# Nanobody substitutions at a helical surface of Tautomerase

The nanobody covers a largely helical patch of Tautomerase, where nonpolar side chains lie beside a run of acidic ones, with arginines nearby.

Target sequence: MPLLQFETTVEMTVQQKRSFADAVRTSYSRRMQTGTGHVAVVIRPRGAGELSIGRQTDDDRLLFLDAEIRSGRTFEQKRSFALEVMDLTADEFDVPEPNMKVVFTEHEGRQMMGYDRVGSDWNPDEETDT

Starting nanobody: QWQLVESGGGLVQAGGSLRLSCTASGRGFDFLAMGWYRQTAGNEREWVAFIKYLGTANYADSVKGRFTISRDNAKNTVYLQMNSLKPEDTAVYYCARRKGAGGNDPKDLYWGQGTPVTVSS

A model of the two together, with the target as the first chain:
Amino acid sequence: MPLLQFETTVEMTVQQKRSFADAVRTSYSRRMQTGTGHVAVVIRPRGAGELSIGRQTDDDRLLFLDAEIRSGRTFEQKRSFALEVMDLTADEFDVPEPNMKVVFTEHEGRQMMGYDRVGSDWNPDEETDT
Amino acid sequence: QWQLVESGGGLVQAGGSLRLSCTASGRGFDFLAMGWYRQTAGNEREWVAFIKYLGTANYADSVKGRFTISRDNAKNTVYLQMNSLKPEDTAVYYCARRKGAGGNDPKDLYWGQGTPVTVSS
């Protein structure tokens, strides 16, 4: 049930956005131990000066992730996913390490839903499909 | 952490083709760029081609238009299709994978054992 919201000054083509979202869903499924089918990815392009962080380099390439997730995962699962996203971003788009941030916001599972399904808290019996 | 296994090298006549493969296995970050270097006797390893996880490829000028790099991320495998081979392409070809983001220096790469390619005239 995650909603993964990216803010970025990286210019991406439509195909790059699709491929990036697929890589992010794959990473989420593996590290957070869940299926990919309910992993929503939002990419919000931002123009010059619209993103900043105090430690940033002179490079204006930035990427921020606000990850809205179900409660129940360990710190290690969350850290592993965050590191993979940041490493993908750095390697793929040359975003400097200081120019990235990831924040997790956890919700009780029933606060997250689709049309036909209300979420439940995550548990370790969930399987990946990647 | 990463083990790289190359295959596909051999002897080929000038004008011919070869396809090199490199399969990566290991623990750690999966989404890093991979590529190929080559080395002739008495020389430093020369960069040939690199491909990022999402498919962006870059080539040395000496191989542009003749070599194509690709990857199959489901198999953790990178391919180098070498067409219109010349005797000067004779070298040991090494698969390489970044240890972390931002580094292409030899010390920042995991290396395979190499696969020899000989192009006869």

On the target, the patch includes S19, F20 and A23, together with the stretch from E84 to D94. All three of the nanobody's binding loops, CDR1, CDR2 and CDR3, reach it. Residues are numbered sequentially along each chain, without an antibody numbering scheme.

Every structure and binding effect here is computed, not measured. Each step makes one substitution in the running best, which at first is the starting nanobody.

## Step 1: G28T

What happens when G28T gives a CDR1 glycine a small, branched side chain?

Prediction: Binding is expected to stay about the same. G28 only grazes target R31, and threonine finds no lasting partner. Binder F29 loses contact with target E84 and D87, and binder D30 loses its salt bridge to target R30, at no evident cost. The starting design remains the running best.

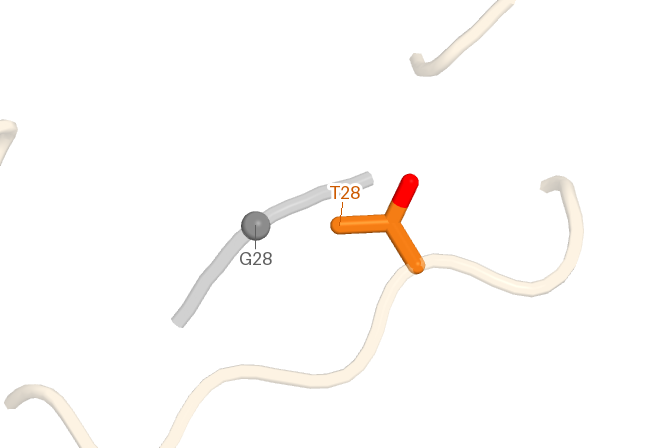
G28T is shown with the old binder laid onto the new pose, the old side chain gray and the new one orange; target residues, blue in close-ups, are too distant to appear here. Only one of the repeated predictions is pictured each time, with dashes for its possible hydrogen bonds; the text goes by what most predictions agree on, which may be fewer bonds.

## Step 2: F29S

How does the design respond to F29S, which trades a CDR1 aromatic ring for a small polar group?

Prediction: The variant is predicted to bind better. F29 rests against target E84, D87 and L88, whereas serine touches only E84. In CDR3, binder G102 gains a backbone hydrogen bond to target D91. A polar residue may suit these acidic neighbours better than a ring that screens them from water. F29S is carried forward.

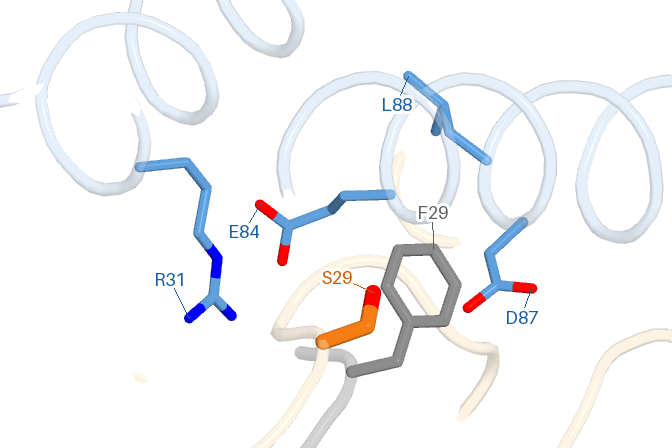
F29S is shown with target R31, E84, D87 and L88.

## Step 3: T56P

What does T56P do by placing a proline in CDR2?

Prediction: It is predicted to be harmful. T56 brushes target Q16 and E92, and proline keeps only the light touch on E92. Binder G102 loses its hydrogen bond, while binder D30 gains a backbone hydrogen bond to target E84 but sits near its like charge. These mixed shifts give no clear cause, though proline may constrain the loop unfavorably. T56 stays.

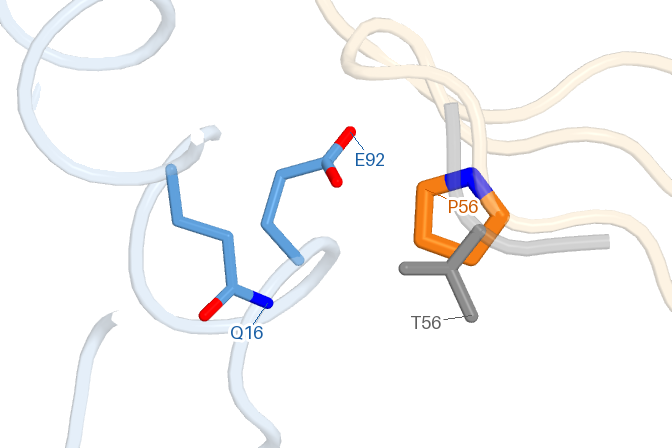
T56P is shown beside target Q16 and E92.

## Step 4: Y53R

How does Y53R, a new positive charge in CDR2, fare against this acidic surface?

Prediction: The variant underperforms in silico. Y53 lies against target A23 and L88 and makes a backbone hydrogen bond to E92. Arginine retains only the L88 contact, and the binder also loses the K52 salt bridge to target D94 and the G102 hydrogen bond. This nonpolar spot seems to suit a ring better than a flexible, charged chain. Y53 is kept.

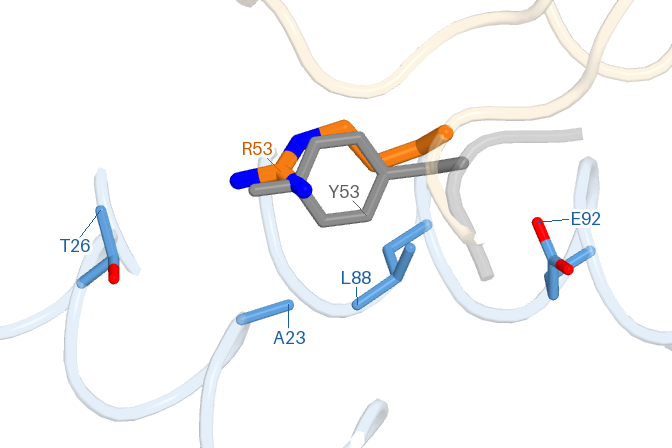
Y53R is shown among target A23, T26, L88 and E92.

## Step 5: G28A

What follows from adding a methyl group to CDR1 with G28A?

Prediction: Predicted binding is essentially unchanged. In the running best, the G28 backbone hydrogen-bonds to target R31, which alanine only skims. The G102 bond also goes, while binder L32 gains contact with target D87. These changes may be minor or may offset each other. The running best keeps glycine.

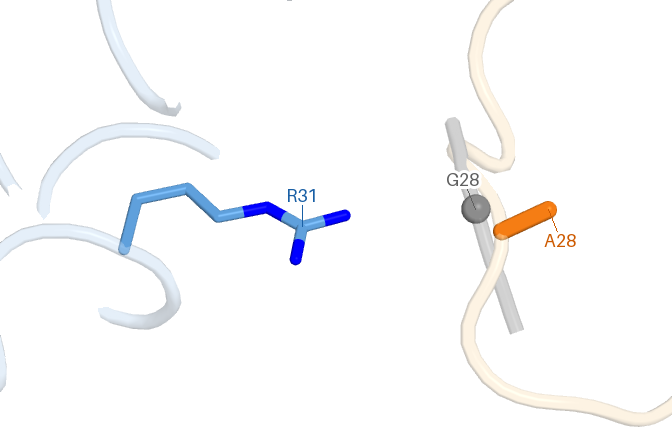
G28A is shown next to target R31.

## Step 6: L54I

What is the effect of L54I, which moves a side-chain branch in CDR2 closer to the backbone?

Prediction: The nanobody is predicted to bind more weakly. Both residues touch target S19, F20, E92 and F93 and make a backbone hydrogen bond to E92, so the local contacts do not explain the result. Farther away, binder A101 and G102 lose their contacts with target D91, suggesting that the new shape alters how the nanobody sits. L54 stays.

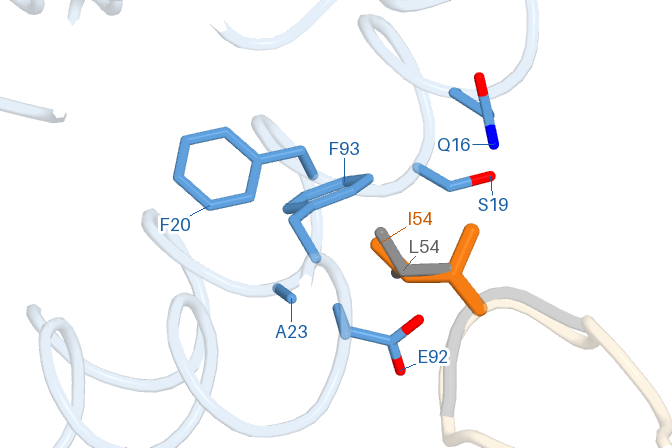
L54I is shown with target Q16, S19, F20, A23, E92 and F93.

## Step 7: G28K

Does a long, positive side chain in CDR1, introduced by G28K, change anything?

Prediction: The substitution is predicted to be harmless, with no gain either. The backbone hydrogen bond to target R31 gives way to a glancing contact. Binder L32 and R98 settle against target D87 and D91, respectively, and the G102 bond is lost. Position 28 appears tolerant, probably because none of the side chains tried engages the target much. The running best is unchanged.

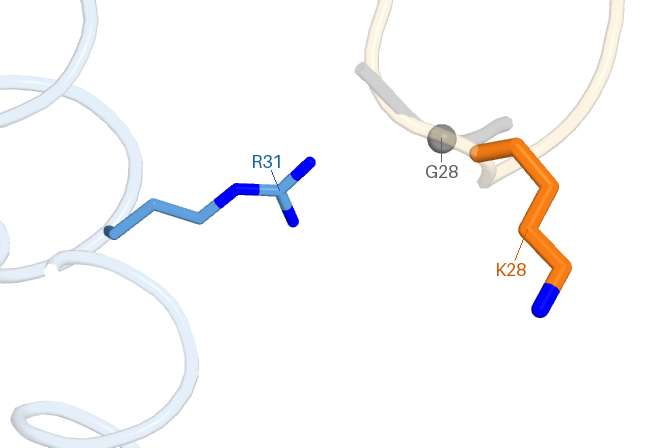
G28K is shown alongside target R31.

## Step 8: Y53L

What happens when Y53L replaces the CDR2 tyrosine with a smaller, nonpolar residue?

Prediction: Predicted binding is reduced. Leucine preserves the backbone hydrogen bond to target E92 but gives up the ring's contacts with A23 and L88. Target D91 gains contacts with binder K52 and loses those with A101 and G102. Both leucine and arginine miss A23, so the ring's reach may be what matters. Tyrosine remains.

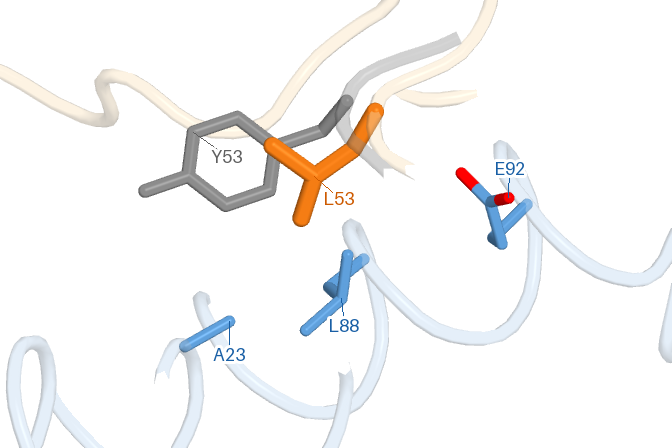
Y53L is shown with target A23, L88 and E92.

## Step 9: K52N

How does the shorter, neutral side chain of K52N affect CDR2?

Prediction: The variant is predicted to bind far worse. K52 lies along target E92, hydrogen-bonds to its backbone and forms a salt bridge with D94. With asparagine, the complex cannot be modelled reliably, so its contacts are unknown. Lysine's length and charge plausibly both matter here, and K52 is retained.

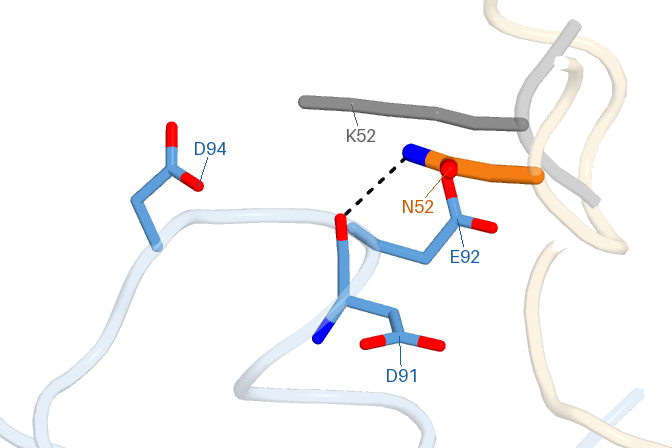
K52N is shown near target D91, E92 and D94.

## Step 10: F31V

What comes of F31V, which shrinks a nonpolar side chain in CDR1?

Prediction: This design outperforms the running best in silico. F31 touches target A23, S27, E84 and L88, while valine sits against E84, D87 and L88. Binder S29 gains a hydrogen bond to target D87, and binder D30 a salt bridge to target R31. The smaller residue may let CDR1 seat better, outweighing the lost contacts of binder K52 with target D94 and binder L54 with target F93. F31V joins F29S in the running best.

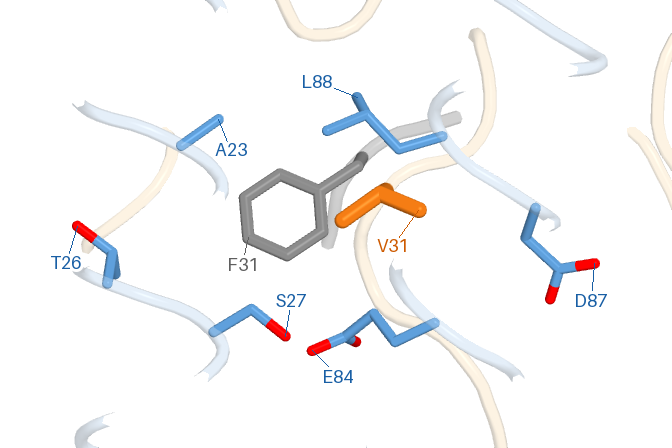
F31V is shown among target A23, T26, S27, E84, D87 and L88.

## Step 11: S29N

How does an amide compare with a hydroxyl when S29N is made in CDR1?

Prediction: The two designs perform about equally in silico. Like serine, asparagine touches and hydrogen-bonds to target D87. It adds contact with E84, but binder D30 loses its salt bridge to target R31. Either small polar residue seems to fit, and the running best keeps serine.

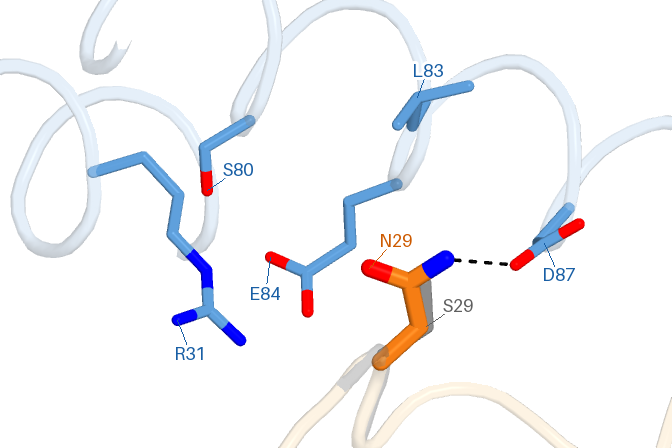
S29N is shown with target R31, S80, L83, E84 and D87.

## Step 12: D30I

What does D30I do by exchanging a CDR1 negative charge for a nonpolar group?

Prediction: The design is predicted to bind worse. D30 forms salt bridges with target R30 and R31, although it lies near the negative E84. Isoleucine keeps the backbone hydrogen bond to E84 and touches T26, E84 and L88, but cannot pair with the arginines. Binder S29 also switches partners, leaving target D87. The salt bridges appear to be worth more than the added packing, and D30 stays.

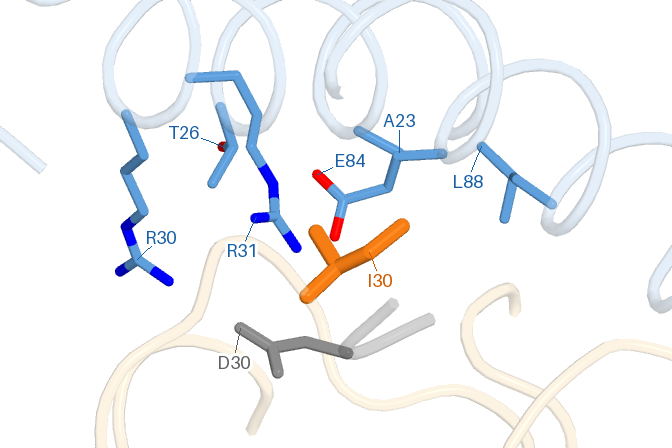
D30I is shown among target A23, T26, R30, R31, E84 and L88.

## Step 13: L32K

What happens when L32K puts a CDR1 lysine beside the target's aspartates?

Prediction: The substitution is predicted to be harmful. L32 spans target D87 and D91. Lysine forms a salt bridge with D87 but leaves D91, and binder A101 and G102 lose their hold on the target around A90 and D91. The new charge pair probably cannot repay that disturbance of CDR3. Leucine is kept.

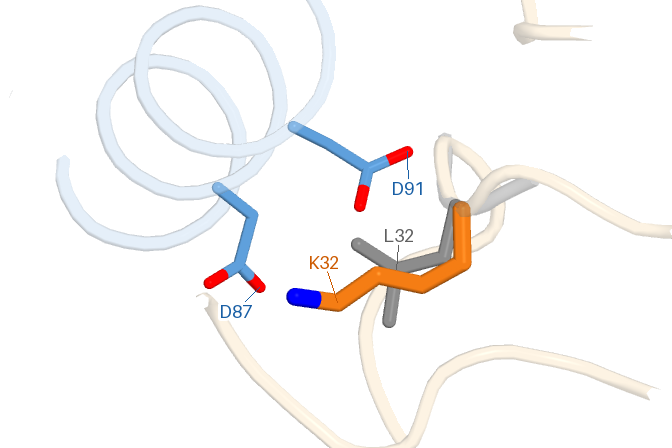
L32K is shown beside target D87 and D91.

## Step 14: K52N

How does K52N fare in CDR2 now that the running best carries V31?

Prediction: Predicted binding is again greatly reduced, and no dependable placement of the nanobody emerges. In this background K52 already lacks the salt bridge to target D94, yet still lies against E92 and hydrogen-bonds to its backbone. Losing the D94 pairing is therefore unlikely to be the whole explanation, and reaching E92 may matter more. K52 remains.

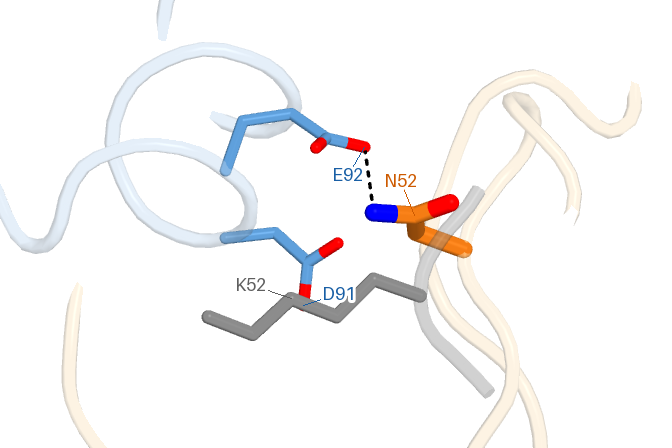
K52N is shown with target D91 and E92.

## Step 15: L54P

What is the result of L54P, which ties a CDR2 side chain back onto the backbone?

Prediction: The variant underperforms severely in silico. L54 nestles against target S19, F20, L88 and E92, with a backbone hydrogen bond to E92. The proline variant yields no trustworthy bound structure. Proline lacks both leucine's reach and a backbone NH, so it could disrupt packing and hydrogen bonding together. L54 is retained.

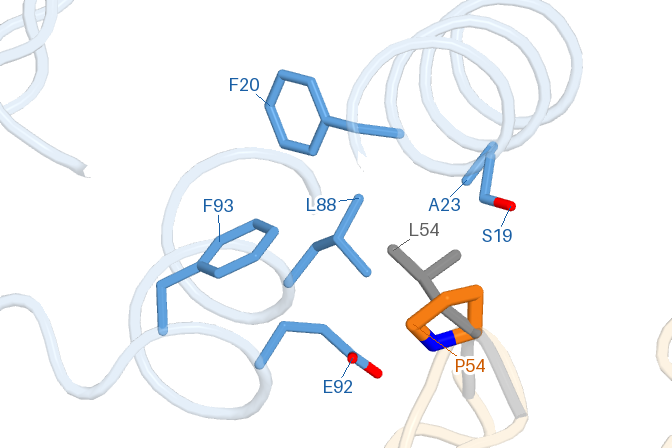
L54P is shown laid onto the earlier design's pose, with target S19, F20, A23, L88, E92 and F93.

## Step 16: A33V

How does the interface respond to the added bulk of A33V in CDR1?

Prediction: The nanobody is predicted to bind more weakly. Valine keeps alanine's backbone hydrogen bond to target D91 and also presses against that residue. Binder A101 and G102, however, lose their own contacts with D91, which suggests that valine crowds out CDR3. Alanine stays.

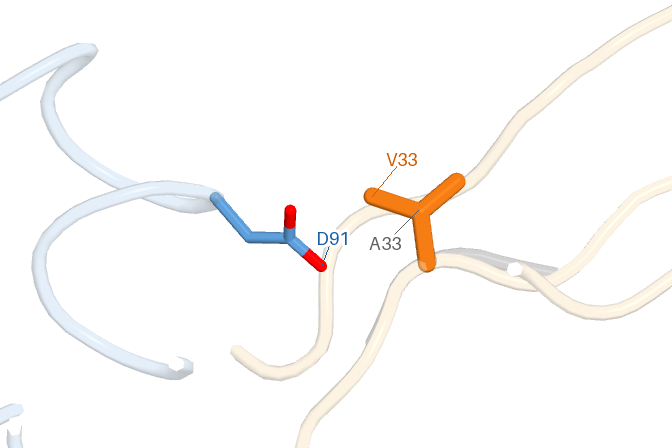
A33V is shown next to target D91.

## Step 17: A101P

What does A101P do by introducing a proline into CDR3?

Prediction: The variant is predicted to bind more tightly. A101 touches target A90 and D91, and proline keeps both while extending to D87. Its ring may fit the helix surface more fully and steady the loop in a suitable shape. A101P is carried forward.

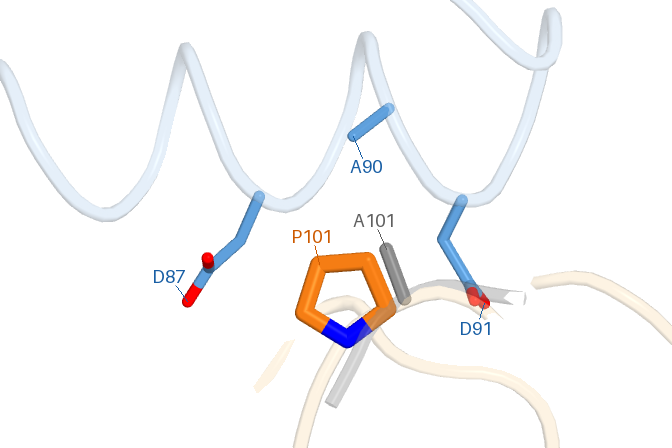
A101P is shown with target D87, A90 and D91.

## The overall best design

The best design combines F29S, F31V and A101P and is predicted to bind far better than the starting nanobody, with a confidently modelled interface.

Final sequence: QWQLVESGGGLVQAGGSLRLSCTASGRGSDVLAMGWYRQTAGNEREWVAFIKYLGTANYADSVKGRFTISRDNAKNTVYLQMNSLKPEDTAVYYCARRKGPGGNDPKDLYWGQGTPVTVSS

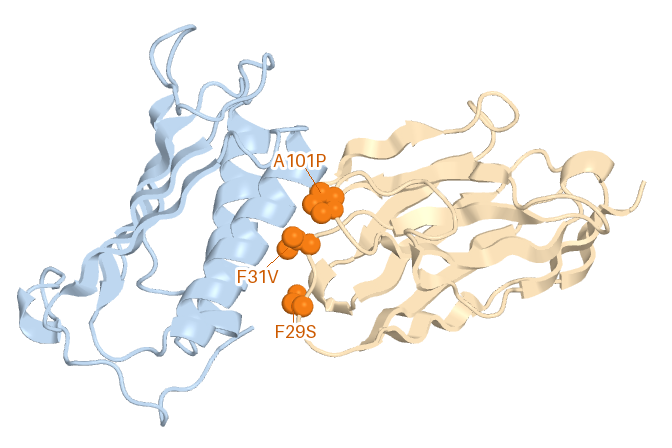
The whole final complex is shown with the target pale blue, the binder pale orange and the side chains that differ from the start as orange spheres.

## What this target wants from a binder

The predictions favor a binder that gathers around target D91 and E92. Binder A33 and G102 make backbone hydrogen bonds to D91, R98 forms a salt bridge with it, and L32 and P101 cover both D87 and D91. Of the residues compared, the preferences are leucine at 32, a small alanine at 33 and proline at 101.

In CDR2, they favor a long, positive lysine at 52 to reach the target backbone, an aromatic ring at 53 against target A23 and L88, and leucine at 54 against target S19, F20 and L88. In CDR1, they favor a small polar residue at 29, an acidic one at 30 near the target's arginines, and a compact nonpolar one at 31. Position 28 tolerates every residue tried.

The predictions argue against shortening K52 to asparagine, proline at 54 or 56, isoleucine at 30 or 54, large rings at 29 and 31, and extra bulk at 33. Although the surface is acidic, added positive charge at 32 or 53 is also disfavored, apparently because fit matters more at those positions.